A glycine, with no side chain to cover its backbone, sits in a loop at the site this minibinder faces, close to arginines and small hydrophobic residues. The target is a MarR-family DNA-binding transcriptional regulator from Pseudomonadota, possibly just one domain of it. All structures and binding effects here come from computation, not measurement.

Target sequence: METLAFSLMDVASLLEKRFDRSLSAVRGVSLGEYRLLRSLSAFPQARATRVDLARAVGLTPSAVTRALKPLEKLGFVTTEKSDRDARQSLAKLAPAGETLLSDAAGVVADVAAGLPQTTVTVEQLDALYRGLGGQSRQKSEVAA

Starting binder: SDEDEELAREIRRYEFDAVELLMTLDGDDSPDSIRANGRRLSAAVQAMLARGMSLGEVAEAMKDYVDRLRRQ

Modelled complex:
Amino acid sequence: METLAFSLMDVASLLEKRFDRSLSAVRGVSLGEYRLLRSLSAFPQARATRVDLARAVGLTPSAVTRALKPLEKLGFVTTEKSDRDARQSLAKLAPAGETLLSDAAGVVADVAAGLPQTTVTVEQLDALYRGLGGQSRQKSEVAA
Amino acid sequence: SDEDEELAREIRRYEFDAVELLMTLDGDDSPDSIRANGRRLSAAVQAMLARGMSLGEVAEAMKDYVDRLRRQ
Repeated sequence: METLAFSLMDVASLLEKRFDRSLSAVRGVSLGEYRLLRSLSAFPQARATRVDLARAVGLTPSAVTRALKPLEKLGFVTTEKSDRDARQSLAKLAPAGETLLSDAAGVVADVAAGLPQTTVTVEQLDALYRGLGGQSRQKSEVAA
Repeated sequence: SDEDEELAREIRRYEFDAVELLMTLDGDDSPDSIRANGRRLSAAVQAMLARGMSLGEVAEAMKDYVDRLRRQ
């Protein structure tokens, strides 16, 4: 189990590097930023509290706040106050962020198409993910 | 069309190659520099398309730019 766990971590690191390098070079967005925007787009009306977004991407709320700042500066995300709780702010995907996600989809597809063939299945990884305490996930697009 | 998708893929490949070459030539592989170069090249591609260049013309312009960087 020790060798398997470290092998998975090494593979994940290499995958992250490949996607991050291509997204950064072709669209000027990191993998982390892409995943955050993608997750936000999946919420109703593409809006979420930082707490809900953090849970969805596996980060702390403070880490989400820090990651959102450059995205707001670039115009991909806006901040709104919640009508239901004035102390609570909502991150919302801006039209420019929707465009970025659409444009980046080709980059993600290109990287995925260049990956080596494998007998490892999504079902095997989902079983391990759940066994490690992960929440059920929707689509492979979230994982990119 | 399938041809447009292939040309778009070629343009993305040239954008990637150009940024990689710039990192080497500038001696700066910082994450911020990579993303800034990426945004700059992506904007240049969009400007060419907005001026009415075809995907084929854009792909050729990008190929020529990459070839020039490789000779440095």

The first variant swaps E to M at position 20, M to R at 23 and G to Q at 38. In the binder's first helix, E20 forms a salt bridge with target R21 and M23 rests against it; G38, in the second, skims target S24, A25, V26 and G28. Do the swaps help or harm predicted binding?

They harm it greatly, and no reliable complex emerges. Losing an acid and adding a positive charge near target R21 may be responsible, as may crowding at binder position 38.

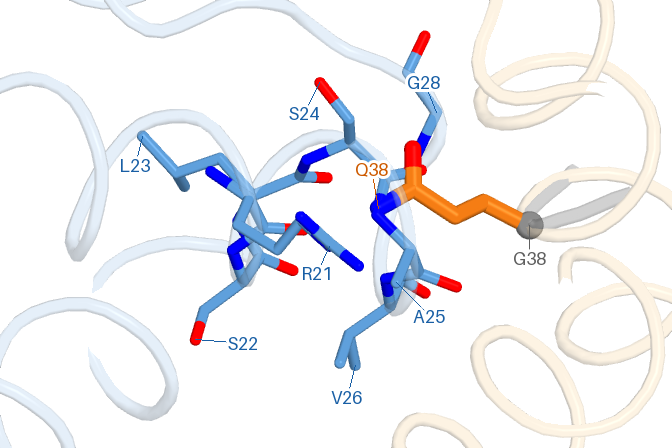
G to Q at position 38, overlaid on the earlier pose near target S24, A25, V26 and G28, with the old side chain gray, the new orange and target residues blue. Throughout, dashed lines are the polar contacts of just the one model drawn; a bond that most other predictions lack is treated as absent in the text.

Do E to D at position 20, M to E at 23 and S to G at 42 make the binder less effective? The first two positions meet target R21, while binder S42 grazes target V26 and R27.

Yes, far less in the prediction, which finds no dependable placement. Negative charge near target R21 is apparently not enough: aspartate may fall short, and glycine may loosen the second helix.

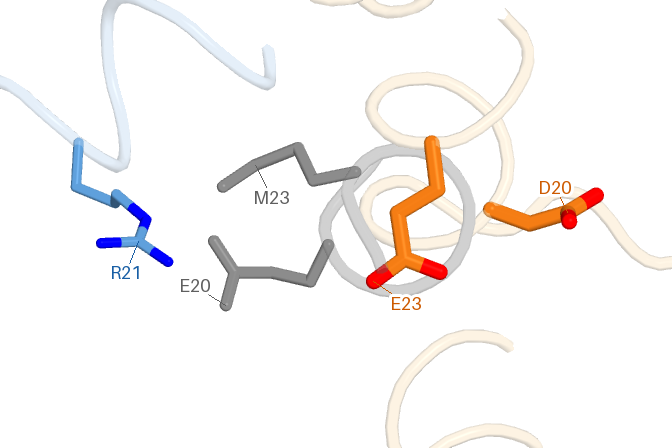
E to D at position 20 and M to E at 23, overlaid on the earlier pose by target R21.

Binder E15 touches target V26 and pairs with R27, binder F16 covers target R21, S22, A25 and V26, and binder M23 meets target R21. Are E to I at position 15, F to N at 16 and M to L at 23 positive, negative or null for affinity?

Strongly negative, by prediction, with the binding mode uncertain. Replacing a broad ring with a small polar group plausibly leaves the target's helix poorly covered.

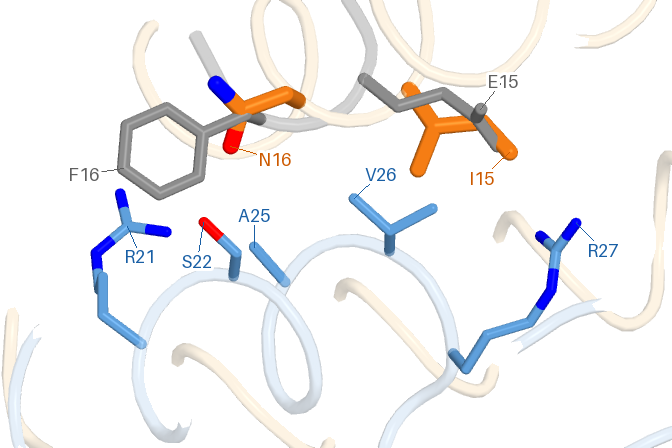
F to N at position 16 and E to I at 15, with target R21, S22, A25, V26 and R27.

Do E to Q at position 15, I to V at 34 and L to T at 41 help or harm? Binder E15 has its salt bridge to target R27, binder I34 lies against target S24 and A25, and binder L41 makes no lasting contact.

They help predicted binding, and all three enter the running best. Binder Q15 gives up the salt bridge but hydrogen-bonds to the backbone of target V26, as an amide can and a charged carboxylate cannot easily do. Binder V34 adds contact with target R21, while T41 stays clear. Any of them could contribute.

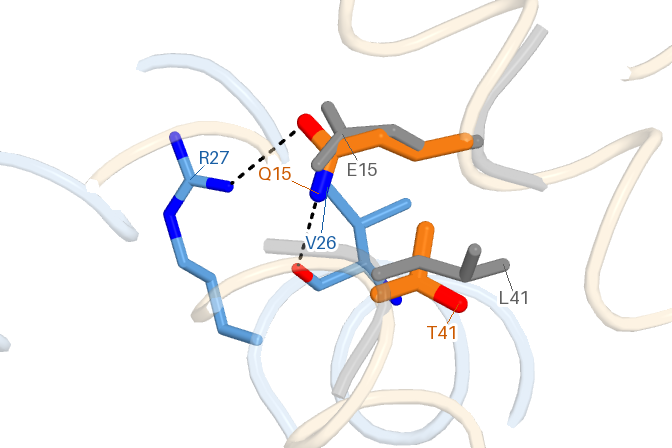
E to Q at position 15 and L to T at 41, with target V26 and R27.

Binder R9 and R12 both pair with target D110, and R12 also lies along target V26, G106 and V107, near the like-charged R27. Binder D29, in a loop, brushes target R21. Do R to W at position 9, R to E at 12 and D to E at 29 weaken binding?

Yes, the predicted loss is large, and the complex is unresolved. Target D110 loses both positive partners and would face an acid, a likely cause.

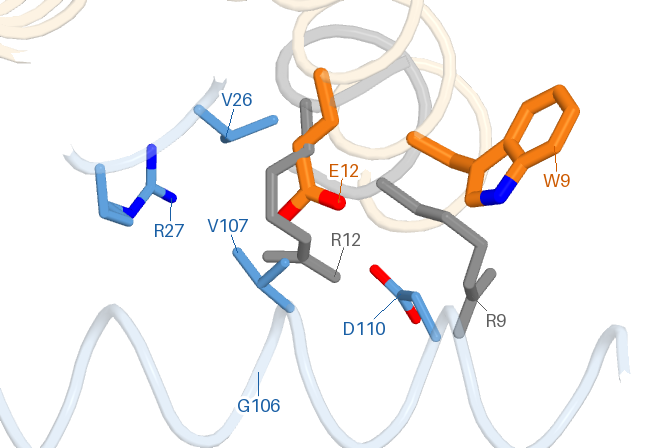
R to E at position 12 and R to W at 9, with target V26, R27, G106, V107 and D110.

How do F to Y at position 16, V to I at 19 and R to Q at 35 rate for affinity? Binder F16 now covers target R21, S22 and A25, binder V19 touches target A25, and binder R35 stretches across target S24, G28, V29 and S30.

Very negative, the model suggests. Binder Y16 and I19 keep the old contacts. Binder Q35 hydrogen-bonds to target E33 and the G28 backbone but leaves S24, V29 and S30, so the new bonds may not repay the lost coverage.

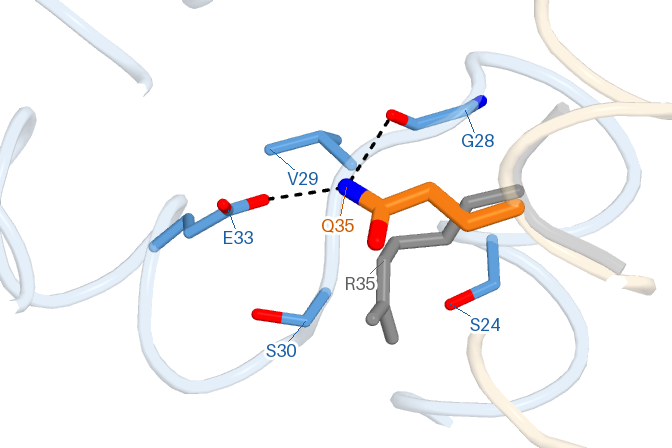
R to Q at position 35, with target S24, G28, V29, S30 and E33.

Binder L25 has no stable target contact, and binder S42 only skims target V26 and R27. Do L to K at position 25 and S to L at 42 help or harm?

They help in the model, and both join the running best. Binder L42 settles against target R27, and binder R12 no longer sits close to that like charge. Leucine probably suits the arginine's hydrocarbon stem, though binder K25, still away from the target, could act indirectly.

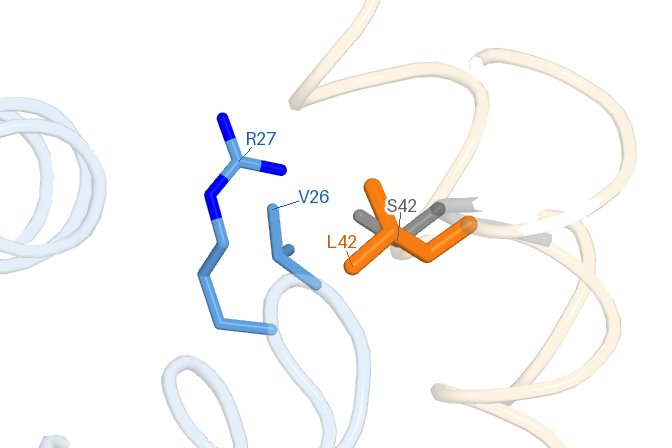
S to L at position 42, with target V26 and R27.

Do R to Y at position 12, R to Q at 39 and L to M at 42 make the binder less effective? Binder R12 pairs with target D110, binder R39 hydrogen-bonds to the backbone of target G28, and binder L42 leans on target R27.

Yes, much less by prediction, with no trustworthy arrangement. Removing arginine anchors from both helices together may be too much.

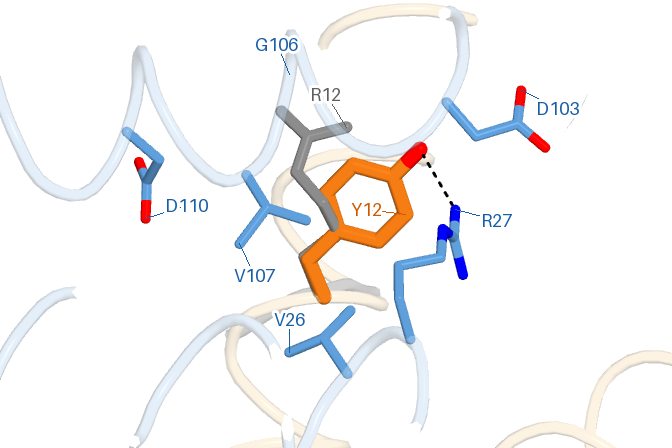
R to Y at position 12, with target V26, R27, G106, V107 and D110.

What rating fits R to Y at position 12 combined with V to F at 34 and L to F at 42? Besides those contacts at 12 and 42, this involves binder V34, which touches target R21, S24 and A25.

Negative for predicted affinity. The rings keep the old neighbors, and binder F42 also reaches target D103, but binder Y12 cannot form the salt bridge to target D110, the likeliest cost. Since a complex forms here, tyrosine alone probably does not explain the previous variant's larger drop.

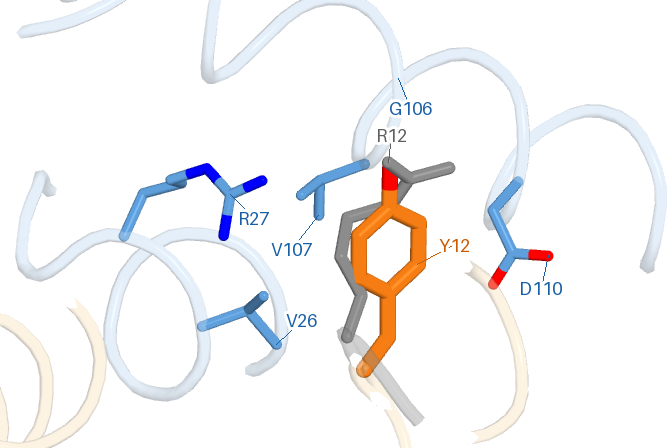
R to Y at position 12, with target V26, R27, G106, V107 and D110.

Binder S33, R40 and R51 belong to the second helix and make no persistent target contact. Do S to A at position 33, R to E at 40 and R to S at 51 help or harm?

Neither, really: predicted binding is about the same, and the running best stands. The new residues also stay off the target, which probably explains why even a charge reversal is tolerated.

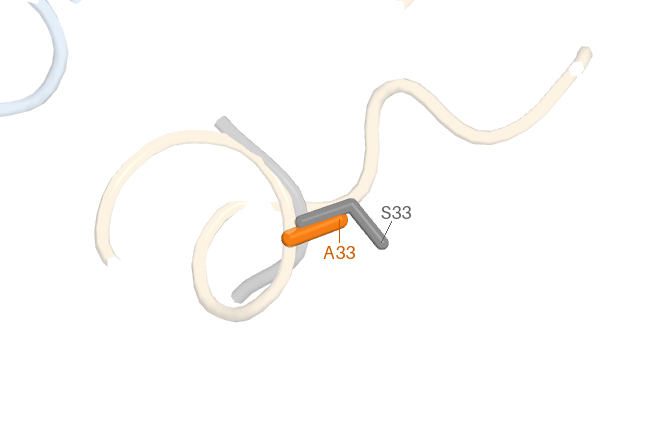
S to A at position 33, with no target residue near enough to draw.

Do R to W at position 9, R to F at 12 and F to M at 16 reduce the binder's effectiveness? The arginines pair with target D110, and the phenylalanine covers target R21, S22 and A25.

Yes, sharply in the prediction, which cannot place the binder with confidence. Aromatic rings offer bulk but no positive charge, presumably leaving target D110 without a suitable partner.

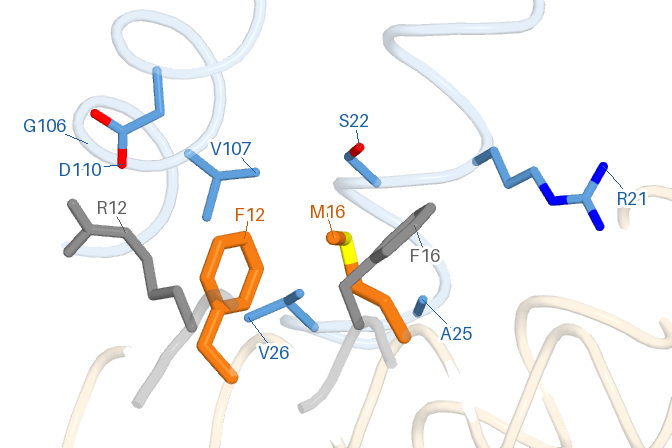
R to F at position 12 and F to M at 16, with target R21, S22, A25, V26 and D110.

Binder M23 by now only grazes target R21, and binder Y65 and D67, in the third helix, have no regular target contact. Are M to A at position 23, Y to R at 65 and D to E at 67 positive, negative or null?

Positive, most likely, for computed affinity, and all three pass into the running best. Binder A23 still grazes target R21 and the other two stay clear, but binder D29 gains a backbone hydrogen bond to that arginine. Alanine may give the loop room to settle, though the swaps' own contacts do not explain the gain.

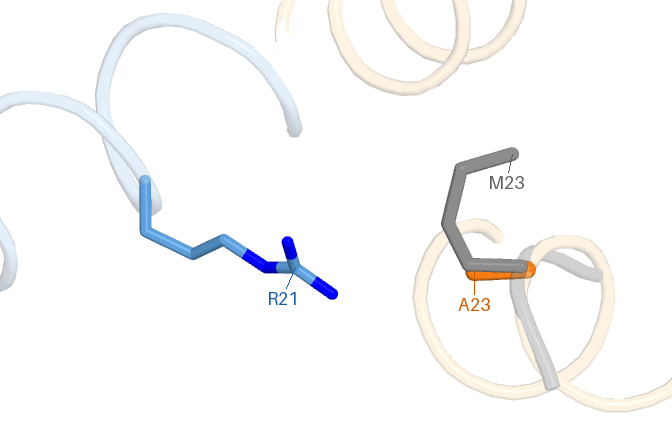
M to A at position 23, with target R21.

Do R to N at position 12, F to Y at 16 and R to Y at 35 help or harm? The old residues meet, respectively, the target's D110 region, its helix around A25 and its G28 loop.

They do great harm to predicted binding, and the binder shifts. Binder N12 hydrogen-bonds to target R27 but leaves G106, V107 and D110. Binder Y16 slips off target R21 and A25, and binder D29 loses a salt bridge to target R21. Binder Y35 hydrogen-bonds to target G28 and E33, which apparently cannot compensate.

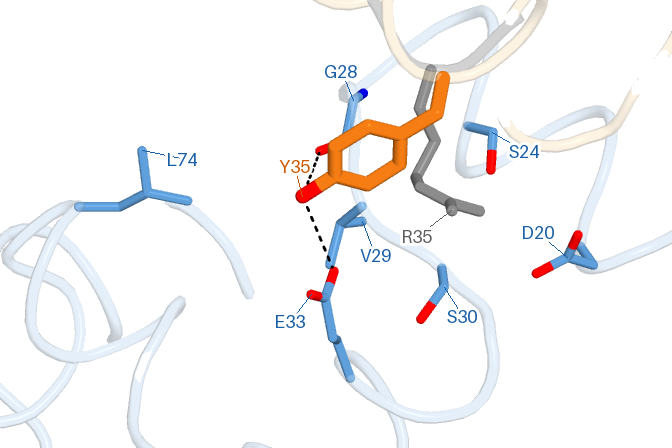
R to Y at position 35, with target S24, G28, V29, S30 and E33.

Binder Q15 and R39 hydrogen-bond to the backbones of target V26 and G28 respectively, and binder A23 brushes target R21. Do Q to K at position 15, A to W at 23 and R to I at 39 weaken binding?

Yes, modelled binding falls steeply. Binder K15 keeps its hydrogen bond but brings positive charge near target R27, and binder I39 cannot bond to target G28. Binder W23 presses on target R21, perhaps prompting the accompanying shift, in which binder E20 loses its salt bridge.

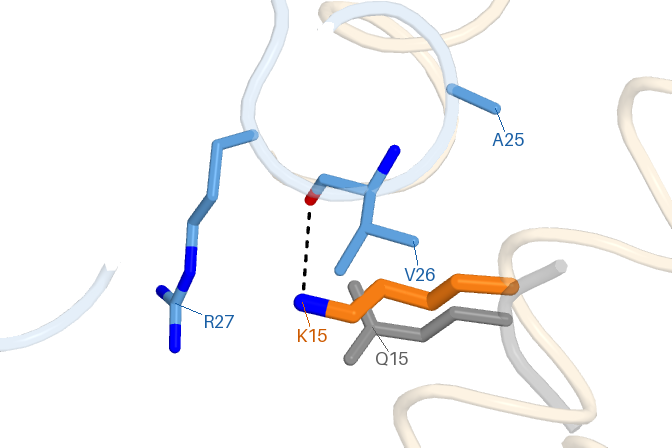
Q to K at position 15, with target A25, V26 and R27.

How should R to F at position 9, R to Y at 12 and F to M at 16 be rated? They replace the arginines paired with target D110 and the ring over target R21, S22 and A25.

Heavily negative for predicted affinity. Binder F9 hardly reaches target D110, and binder Y12 offers it a hydrogen bond, probably a poor substitute for salt bridges. Binder M16 trades target R21 for V26, and the backbone bond from binder D29 disappears.

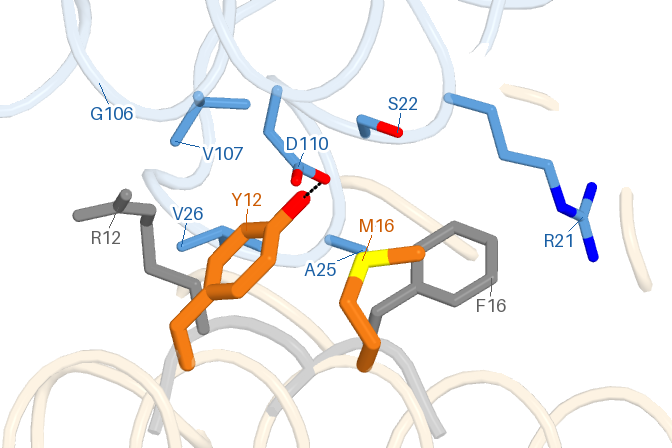
R to Y at position 12 and F to M at 16, with target R21, S22, A25, V26, V107 and D110.

Binder F16 and E20 both engage target R21, and binder R35 spans the target's G28 loop. Do F to N at position 16, E to P at 20 and R to E at 35 help or harm?

They harm predicted binding severely, leaving no credible complex. Proline may disrupt the first helix, and an acid at 35 may be repelled by target E33.

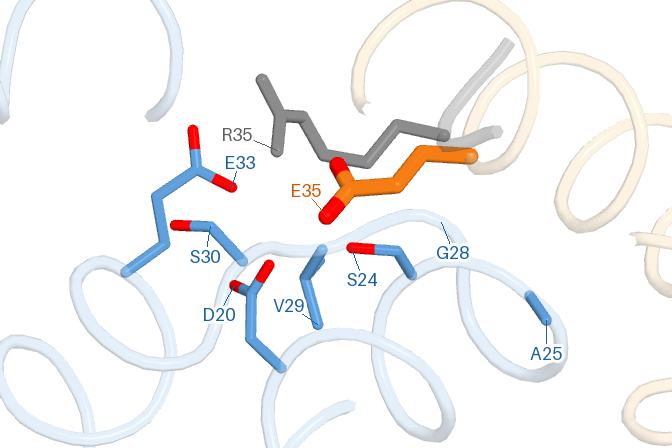
R to E at position 35, overlaid on the earlier pose by target S24, G28, V29, S30 and E33.

Do R to K at position 12, Q to E at 15 and E to R at 20 make the binder less effective? The old residues bond to target D110, V26 and R21, in that order.

Yes, far less by computation, and the placement is uncertain. Binder R20 would face target R21, making repulsion a reasonable suspect. Whether lysine alone could serve at 12 remains open.

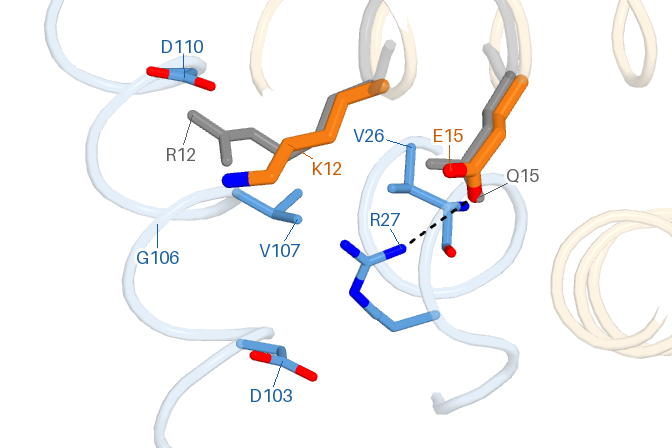
R to K at position 12 and Q to E at 15, with target V26, R27 and D110.

Binder D29 holds target R21 through its backbone and a salt bridge, while binder L42 rests on target R27. Are D to A at position 29 and L to V at 42 positive, negative or null?

Negative, most likely, for computed affinity. Binder A29 keeps the backbone bond but loses the salt bridge, and binder V42 still touches target R27. The missing charge is the clearer explanation, though the shorter valine may contribute.

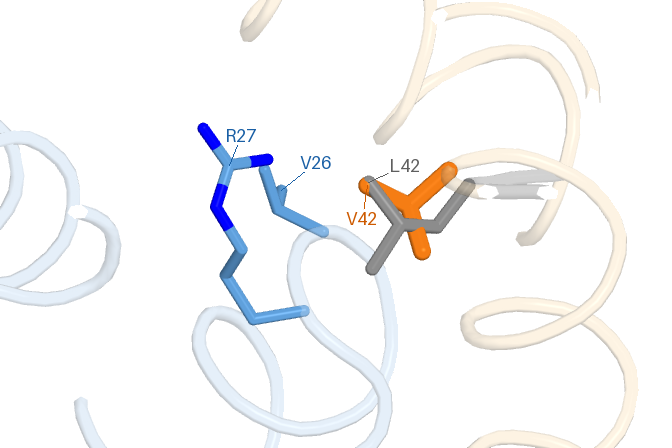
L to V at position 42, with target V26 and R27.

Do R to F at position 12 and F to L at 16 help or harm? Binder R12 touches target V26, G106 and V107 and pairs with D110, while binder F16 covers target R21, S22 and A25.

They harm predicted binding greatly. Binder F12 keeps the nonpolar contacts but loses target D110, and binder L16 only skims the target's helix. Both losses probably matter.

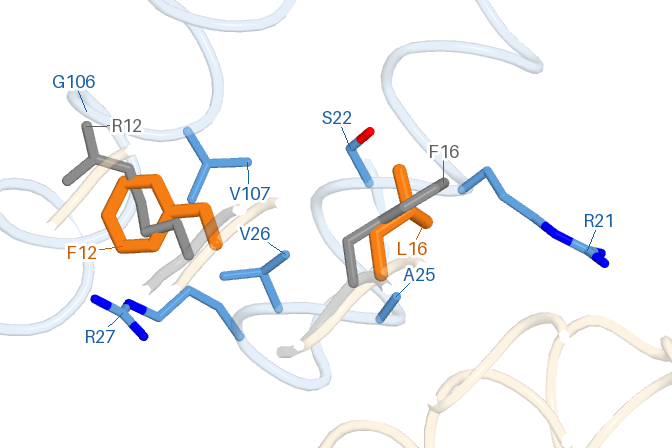
R to F at position 12 and F to L at 16, with target R21, S22, A25, V26, G106 and V107.

The best design overall carries binder Q15, A23, K25, V34, T41, L42, R65 and E67. It is predicted to bind far better than the start, with a confidently modelled interface.

Final binder: SDEDEELAREIRRYQFDAVELLATKDGDDSPDSVRANGRRTLAAVQAMLARGMSLGEVAEAMKDRVERLRRQ

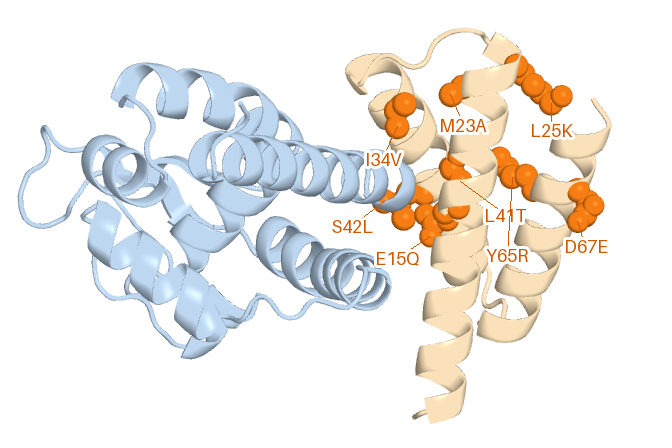
The whole final complex, with the target pale blue, the binder pale orange and side chains that differ from the start as orange spheres.

The predictions favor a binder that matches the charges at both ends of this site: arginines at binder positions 9 and 12 for target D110, and E20 and D29 for target R21. Between them, they favor binder F16, V19 and V34 over the small residues around target A25, glutamine at 15 for the target's V26 backbone, and leucine at 42 against target R27. The target's G28 loop appears to suit long arginines at binder positions 35 and 39, one for coverage and one for a backbone hydrogen bond.

They disfavor trading those arginines for rings, amides or acids, replacing binder F16, and adding positive charge near target R21 or R27. A small residue at binder position 23 looks preferable to a bulky one. Because the swaps always came in groups, each single-position preference remains an inference.